Client: This site is mostly greasy helix surface, with aromatic rings and a few charges, so a binder has to match hydrophobic shapes with little polar guidance. The target is an Asp23/Gls24 family envelope stress response protein from Actinomycetota.

Target: MGDEQELKFNDFKIASRALEFIAGLAATEVDGVTSLSGGVVESIADWLRKGSTKGVKVSLEDKEINVDVHLCADYGYVIKEVAEKVQLSVKEALEGMTGWKVRGVNVFIDGLNFPPQG

Starting nanobody: QVQLVESGGGLVQAGGSLTLSCVASGRTLSRHLIGWFRQAPGKEREFVAAILWSSGITNYADSVKGRFTISRDDAKNTVYLQMNSLKPEETAVYYCAALEISSGGDTLETAHYWGQGTQVTVSS

Here is the predicted structure of the unmutated complex.
């Protein structure tokens, strides 16, 4: 009884980390996103070993998903449009991977990246 | 359980192209994140490209953007990596990996799988 409950709890935390990683991939795929604020989503091999993806927080409750995404955007893009595309990309990725409803995706743009002049 | 088998590796001249295949068996891909990783001698395994099977969203390492393309074939339960303009430093063993997420009532569960790898050698 307790061992089975503990295993399910551990599986839940592992799934949350995987979803944070997937949300990070979906966010950084959007044109105008430079990176996540807390780091780079570069090593899928480490996604289950290194803990949470910095800049993304996923919470799971009642078969619903809420996500906070902190990112840096490229200068020269319309910020509102970038945020809306990130919300859609993250929602589609997580709903497709889980079959659960994404209740909300909160996008925080913490900084701007200025590309080289050319 | 999912088994992943890579193929398509070999020897190619710099500037050349190769297509890698990763065939999944045991379960039809659906709620999976499928990716390619590579490991050169003396270096750590590094991410190359990934695709979310359900949505088709792709992601690439900066070093391969514009040269490599990941894709899928639902009917063959297969993921491909098209590698163009290959460089000698891309000589490595290339591994296919999958992350599976499944919903069990009010919980989510994960499993991950690795292939055995396929050697790619890019000559000068």
């Amino acid at each position: 009884m307790g061992d089975e409950q503990e295993l399910k709890f551990n599986d839940f935390k592992i799934a949350s980390r995987a979803l944070e990683f997937i949300a990070g991939l979906a966010a950084t795929e959007v044109d105008g996103v430079t990176s996540l604020s807390g780091g780079v989503v570069e090593s899928i091999a480490d996604w289950l070993r290194k803990g949470s993806t910095k800049g993304v927080k996923v919470s799971l409750e009642d078969k619903e998903i809420n996500v906070d995404v902190h990112l840096c955007a490229d200068y020269g893009y319309v910020i509102k449009e970038v945020a809306e595309k990130v919300q859609l990309s993250v929602k589609e990725a997580l709903e497709g991977m889980t079959g659960w409803k994404v209740r909300g995706v909160n996008v925080f743009i913490d900084g701007l990246n200025f590309p080289p002049q050319g | 359980q999912v088994q992943l088998v890579e193929s398509g590796g070999g020897l190619v001249q710099a500037g050349g192209s190769l297509t890698l295949s990763c065939v999944a068996s045991g379960r039809t891909l659906s709620r999976h994140l499928i990716g390619w990783f590579r490991q050169a001698p003396g270096k750590e395994r590094e991410f190359v490209a990934a695709i979310l099977w359900s949505s088709g969203i792709t992601n690439y390492a900066d070093s391969v953007k514009g040269r490599f393309t990941i894709s899928r074939d639902d009917a063959k339960n297969t993921v491909y990596l098209q590698m163009n303009s290959l460089k000698p430093e891309e000589t490595a063993v290339y591994y296919c990996a999958a992350l599976e997420i499944s919903s069990g009532g009010d919980t989510l569960e994960t499993a991950h799988y690795w292939g055995q790898g396929t050697q790619v050698t890019v000559s000068s």

Consultant: All structures and outcomes here come from computer prediction, not from experiment. Numbering runs sequentially along each chain, not by an antibody scheme. Each design is compared with the parent sequence, meaning the best so far.

Client: What about T58V with T110A? The binder's Thr58 grazes target Glu29, and Thr110, in CDR3, rests on target Ala15.

Consultant: The pair is predicted to be neutral, so the parent sequence stays. Val58 still only grazes Glu29. Ala110 meets target Leu48 and forms a backbone hydrogen bond with target Phe9, which may offset the packing lost at Ala15.

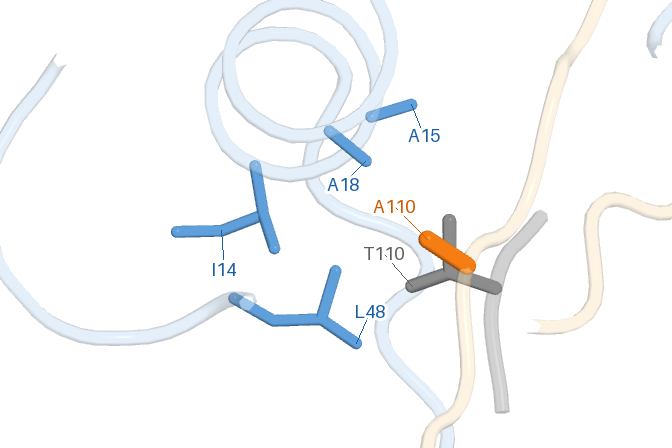
T110A beside target Ala15 and Leu48, with the old side chain gray, the new one orange and target residues blue. Each close-up shows one of several predicted models, with close polar atoms joined by dashes; the discussion ignores those that don't recur across predictions.

Client: And R31K with L108W? Arg31, in CDR1, lies against target Met97 and Thr98 and hydrogen-bonds to the Thr98 backbone. Leu108, in CDR3, touches target Thr98 and Trp100.

Consultant: This design scores far below the parent sequence. The nanobody cannot be placed reliably, so its contacts are unknown. Tryptophan may be too bulky at 108, though the swaps are not separated.

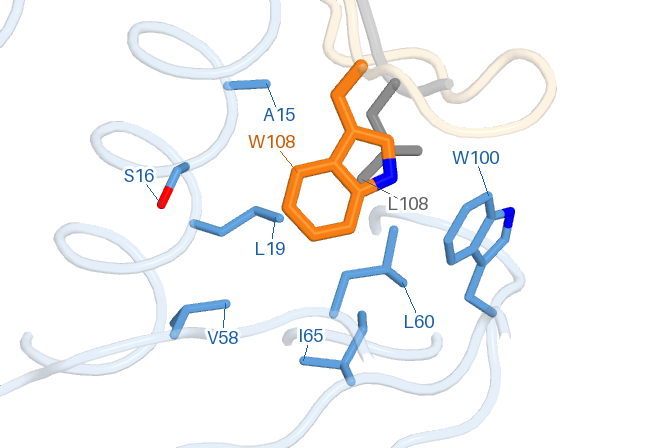
L108W among target Leu19, Leu60 and Trp100.

Client: Suppose R31K comes with L33I and A50T. Leu33, in CDR1, touches target Phe21, Leu25 and Trp47, while Ala50, in CDR2, has no steady partner.

Consultant: That is predicted to improve binding, and all three swaps enter the parent sequence. The nanobody shifts: Ile33 meets target Ile22 and Trp47, Thr50 reaches Phe21, and Lys31 keeps its packing without the hydrogen bond. Binder Leu52 trades target Ala93 and Met97 for Leu25, and binder Leu108 gains target Leu19. A closer fit along that helix may explain the gain, but no single swap can take the credit.

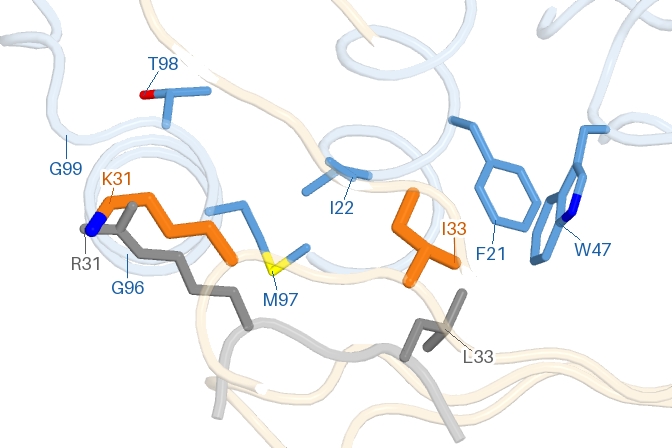
L33I and R31K with target Phe21, Ile22, Trp47, Met97 and Thr98.

Client: How about D106W and A111V in CDR3? Asp106 brushes target Lys63 and Trp100, and Ala111 makes no lasting contact.

Consultant: They are predicted to be strongly deleterious, and no dependable arrangement emerges. The sparse original contacts do not explain this; perhaps the larger side chains disturb the loop's shape.

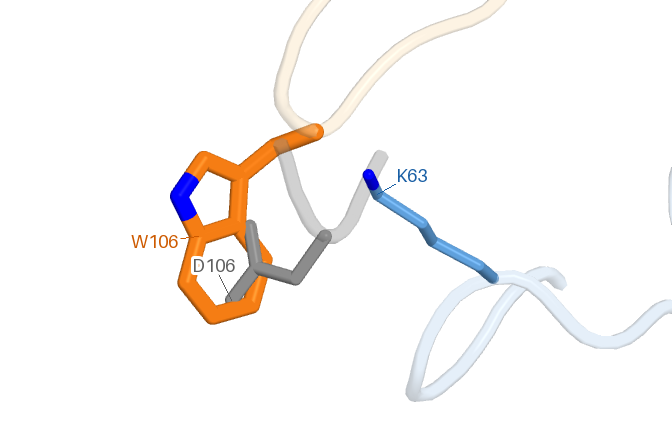
D106W near target Lys63.

Client: Take L52I, I57R and H112M. In CDR2, Leu52 touches target Ile22 and Leu25, and Ile57 touches target Leu25, Ala26 and Glu29. His112, in CDR3, sits against target Phe9 and Trp47.

Consultant: The modelled interaction gets weaker. Ile52 adds target Met97, and Arg57 adds a salt bridge to Glu29 and a hydrogen bond to target Ser89, but Met112 loses both aromatic partners. That loss may outweigh the new polar contacts, which must compete with water.

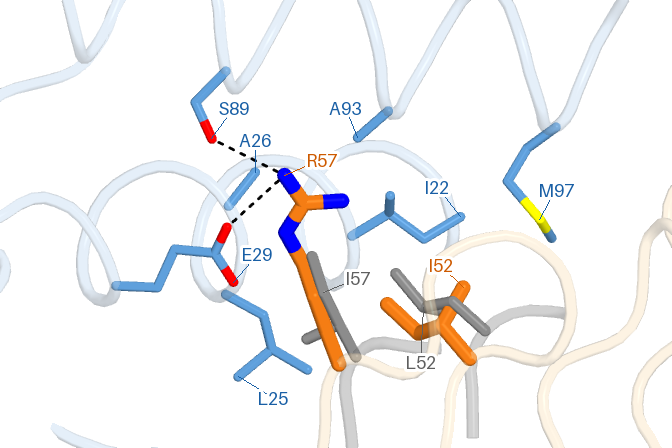
I57R and L52I with target Ile22, Leu25, Glu29, Ser89 and Met97.

Client: What if I57W replaces that same isoleucine, alongside I34F and W53L? Binder Ile34 and Trp53 only skim target Trp47 and Met97, respectively.

Consultant: The design scores below the parent sequence. Trp57 keeps the old partners and adds target Ala93, but Phe34 and Leu53 make no steady contact. Binder Lys31, Leu52 and His112 each lose a partner, suggesting that the swaps unsettle packing elsewhere.

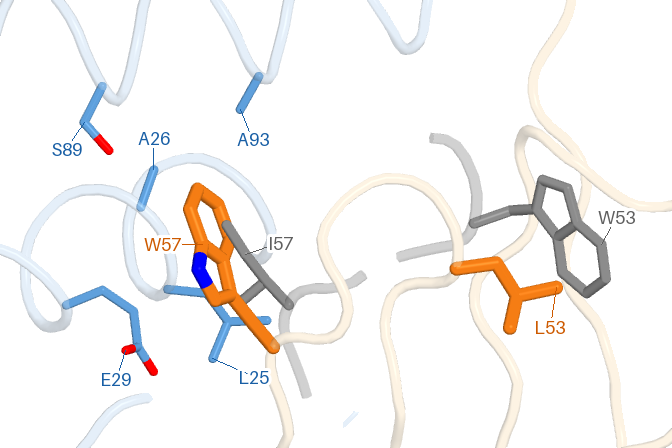
I57W and W53L with target Leu25, Ala26, Glu29 and Ala93.

Client: And L52V with L108I? Leu52 rests on target Ile22 and Leu25, while Leu108 now nestles among target Leu19, Leu60, Thr98 and Trp100.

Consultant: These are predicted to impair binding. The nanobody moves, Val52 leaves its helix partners for target Met97, and Ile108 exchanges Leu19 for target Ala15. Binder Thr50 also loses target Phe21. Both replacements branch nearer the backbone than leucine, so shape probably matters as well as greasiness.

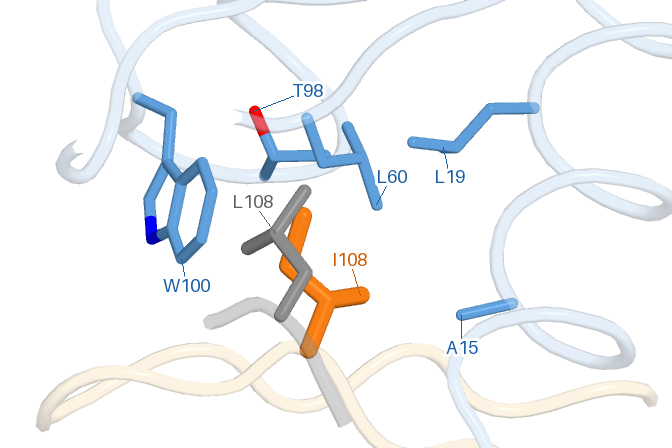
L108I among target Ala15, Leu19, Leu60, Thr98 and Trp100.

Client: Consider H32V, I101M and H112M. His32 grazes target Met97, Ile101 lightly touches target Ala18, Ile22, Met97 and Thr98, and His112 has its two aromatic partners.

Consultant: The modelled interaction gets much weaker. Yet Met101 settles against target Ala15, Ala18, Leu19 and Met97, Val32 still grazes Met97, and Met112 keeps both rings this time. Binder Lys31, Leu52 and Ala97 lose target Thr98, Ile22 and Trp47, respectively. Filling one gap may displace neighbours, but the contacts do not clearly explain so large a drop.

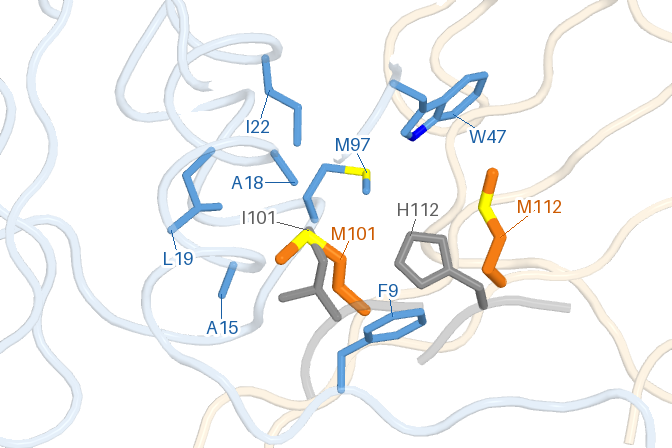
H112M and I101M with target Phe9, Ala18, Leu19, Trp47 and Met97.

Client: What do S30G and L52F do? Ser30, in CDR1, just reaches target Met97, and Leu52 has its hold on target Ile22 and Leu25.

Consultant: Together they score far below the parent sequence. Phe52 keeps both partners and adds target Ala93 and Met97, while Gly30 loses touch. The nanobody shifts, parting its Thr50 from target Phe21 and its Ile57 from Leu25. The ring may act as a wedge, or glycine may loosen CDR1.

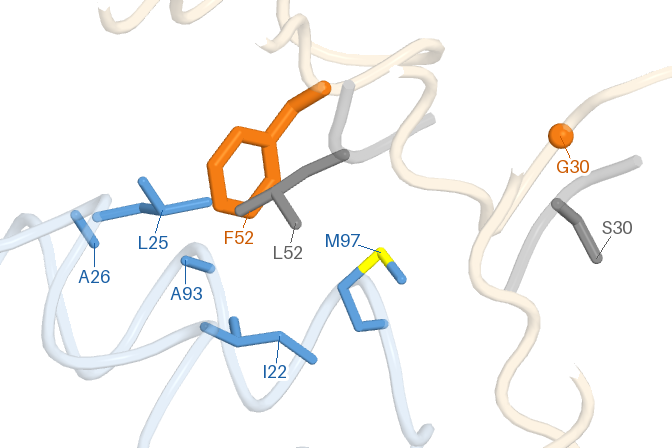
L52F and S30G with target Ile22, Leu25, Ala93 and Met97.

Client: How does I33T fare with L108F? Ile33 touches target Ile22 and Trp47, and Leu108 occupies the pocket by target Leu19 and Trp100.

Consultant: Binding is predicted to be greatly impaired, with no trustworthy placement to inspect. Threonine would bring a hydroxyl to a greasy patch, and phenylalanine could crowd the pocket. Either might be responsible.

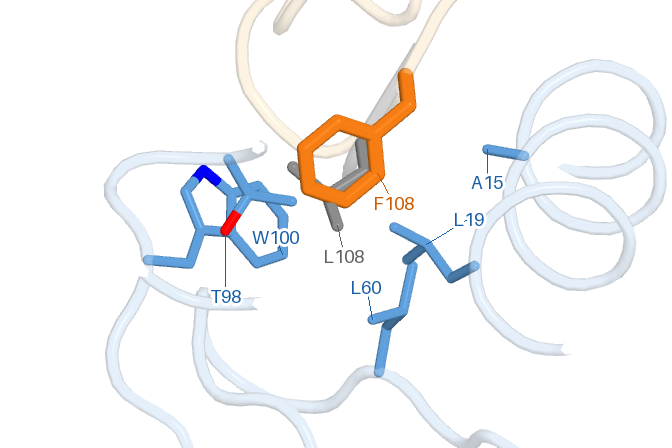
L108F among target Leu19, Leu60, Thr98 and Trp100.

Client: And L52T with S103G? Leu52 has the same helix partners, while Ser103, in CDR3, both touches and hydrogen-bonds to target Trp100.

Consultant: This pair is predicted to be highly deleterious. Thr52 merely brushes target Met97, and binder Thr50 loses target Phe21. Gly103 bonds to Trp100 through its backbone but loses the packing. Threonine is probably too short and polar to stand in for leucine, though glycine may contribute too.

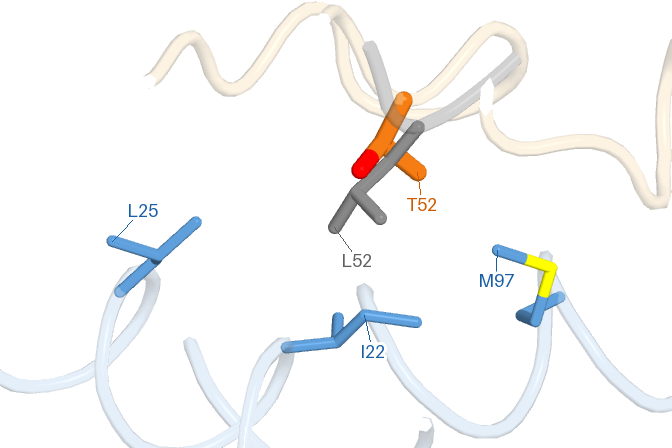
L52T near target Ile22, Leu25 and Met97.

Client: What about D106W, L108R and Y113A? Asp106 skims target Lys63 and Trp100, Leu108 fills its pocket, and Tyr113, also in CDR3, leans on target Glu6.

Consultant: The design scores far below the parent sequence, and its position on the target is uncertain. Burying arginine's charge among leucines would plausibly be costly, but D106W also appears in an earlier steep drop, so the cause stays open.

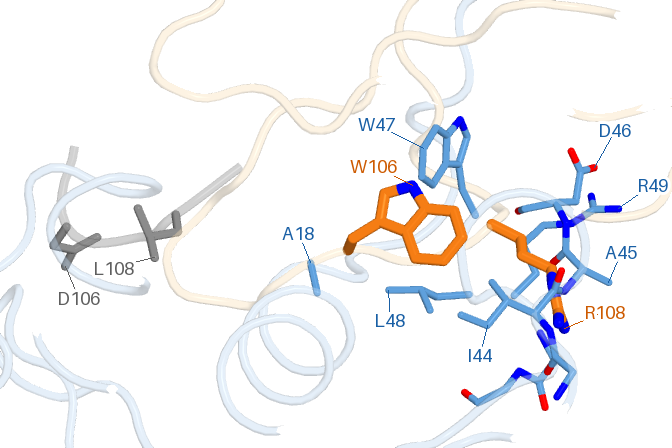
L108R and D106W, with the variant laid onto the parent's pose and target residues including Ile44, Trp47 and Leu48 drawn.

Client: Take H32Y, I33L and H112L. His32 grazes target Met97, Ile33 touches target Ile22 and Trp47, and His112 touches target Phe9 and Trp47.

Consultant: Here the modelled interaction weakens. Tyr32 still grazes Met97, Leu33 moves to target Phe21, and Leu112 meets target Leu48 and pairs with the backbone of target Leu7. Neither leucine holds Trp47, and uncovering that ring may be the cost.

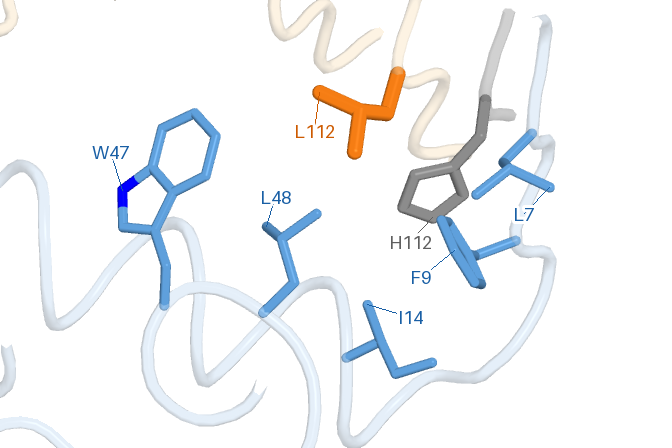
H112L with target Leu7, Phe9, Trp47 and Leu48.

Client: And L99I with Y113F? Leu99, in CDR3, touches target Trp47, and Tyr113 touches target Glu6.

Consultant: They are predicted to be beneficial, and both join the parent sequence. Ile99 keeps Trp47 and adds target Leu48, while Phe113 keeps Glu6 without a hydroxyl. Isoleucine's branching may suit this hydrophobic loop, although neither swap is seen alone.

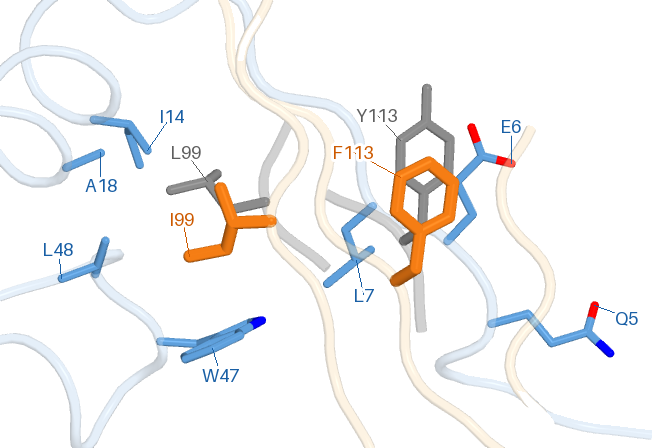
L99I and Y113F with target Glu6, Trp47 and Leu48.

Client: What of A98V and T110E? Ala98, in CDR3, skims target Trp47. Thr110 rests on target Ala15 and shares a backbone hydrogen bond with target Phe9.

Consultant: That design scores below the parent sequence. Val98 has no steady contact, and Glu110 loses both interactions, only brushing target Arg17 and Ala18. A long, charged side chain probably fits poorly here, and no salt bridge appears to compensate.

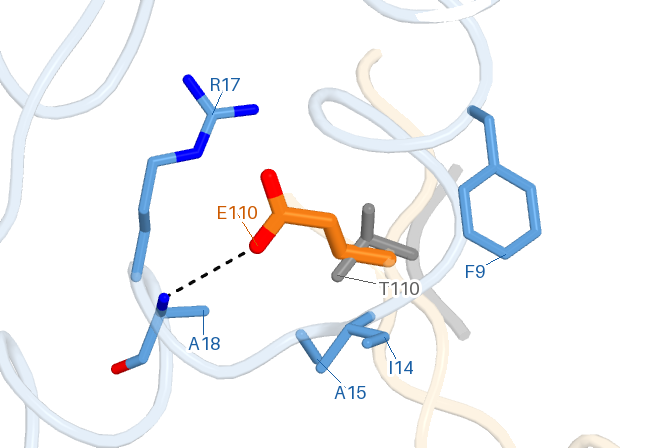
T110E near target Phe9, Ala15, Arg17 and Ala18.

Client: Which design is best overall?

Consultant: The one carrying R31K, L33I, A50T, L99I and Y113F. It scores far above the start, and its interface is predicted with confidence.

Its sequence: QVQLVESGGGLVQAGGSLTLSCVASGRTLSKHIIGWFRQAPGKEREFVATILWSSGITNYADSVKGRFTISRDDAKNTVYLQMNSLKPEETAVYYCAAIEISSGGDTLETAHFWGQGTQVTVSS

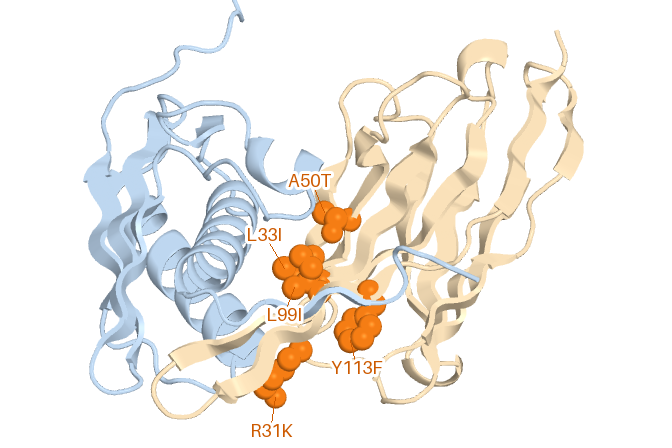
The whole final complex, with the target pale blue, the binder pale orange and side chains that differ from the start as orange spheres.

Client: So what does this target want from a binder?

Consultant: The predictions favor closely fitted, mostly hydrophobic side chains, though the swaps come in groups, so each preference is an inference. Against the target helix from Phe21 to Glu29, they favor binder Ile33, Thr50, Leu52 and Ile57. Around target Trp47 and Leu48, they favor binder Ile99 and His112, supported by framework Phe37 and Trp114. Binder Leu108 fills the pocket by target Trp100, binder Ser103 hydrogen-bonds to that tryptophan, and binder Lys31 covers target Met97 and Thr98. Binder Thr110, His112 and Trp114 pair with the target backbone at Phe9, Leu7 and Gln5, with binder Phe113 against target Glu6.

The predictions argue against aromatic, polar or differently branched replacements for leucine at binder positions 52 and 108, and against tryptophan at 106, glutamate at 110 or giving up histidine at 112. They also disfavor new contacts that come at the expense of neighbouring packing.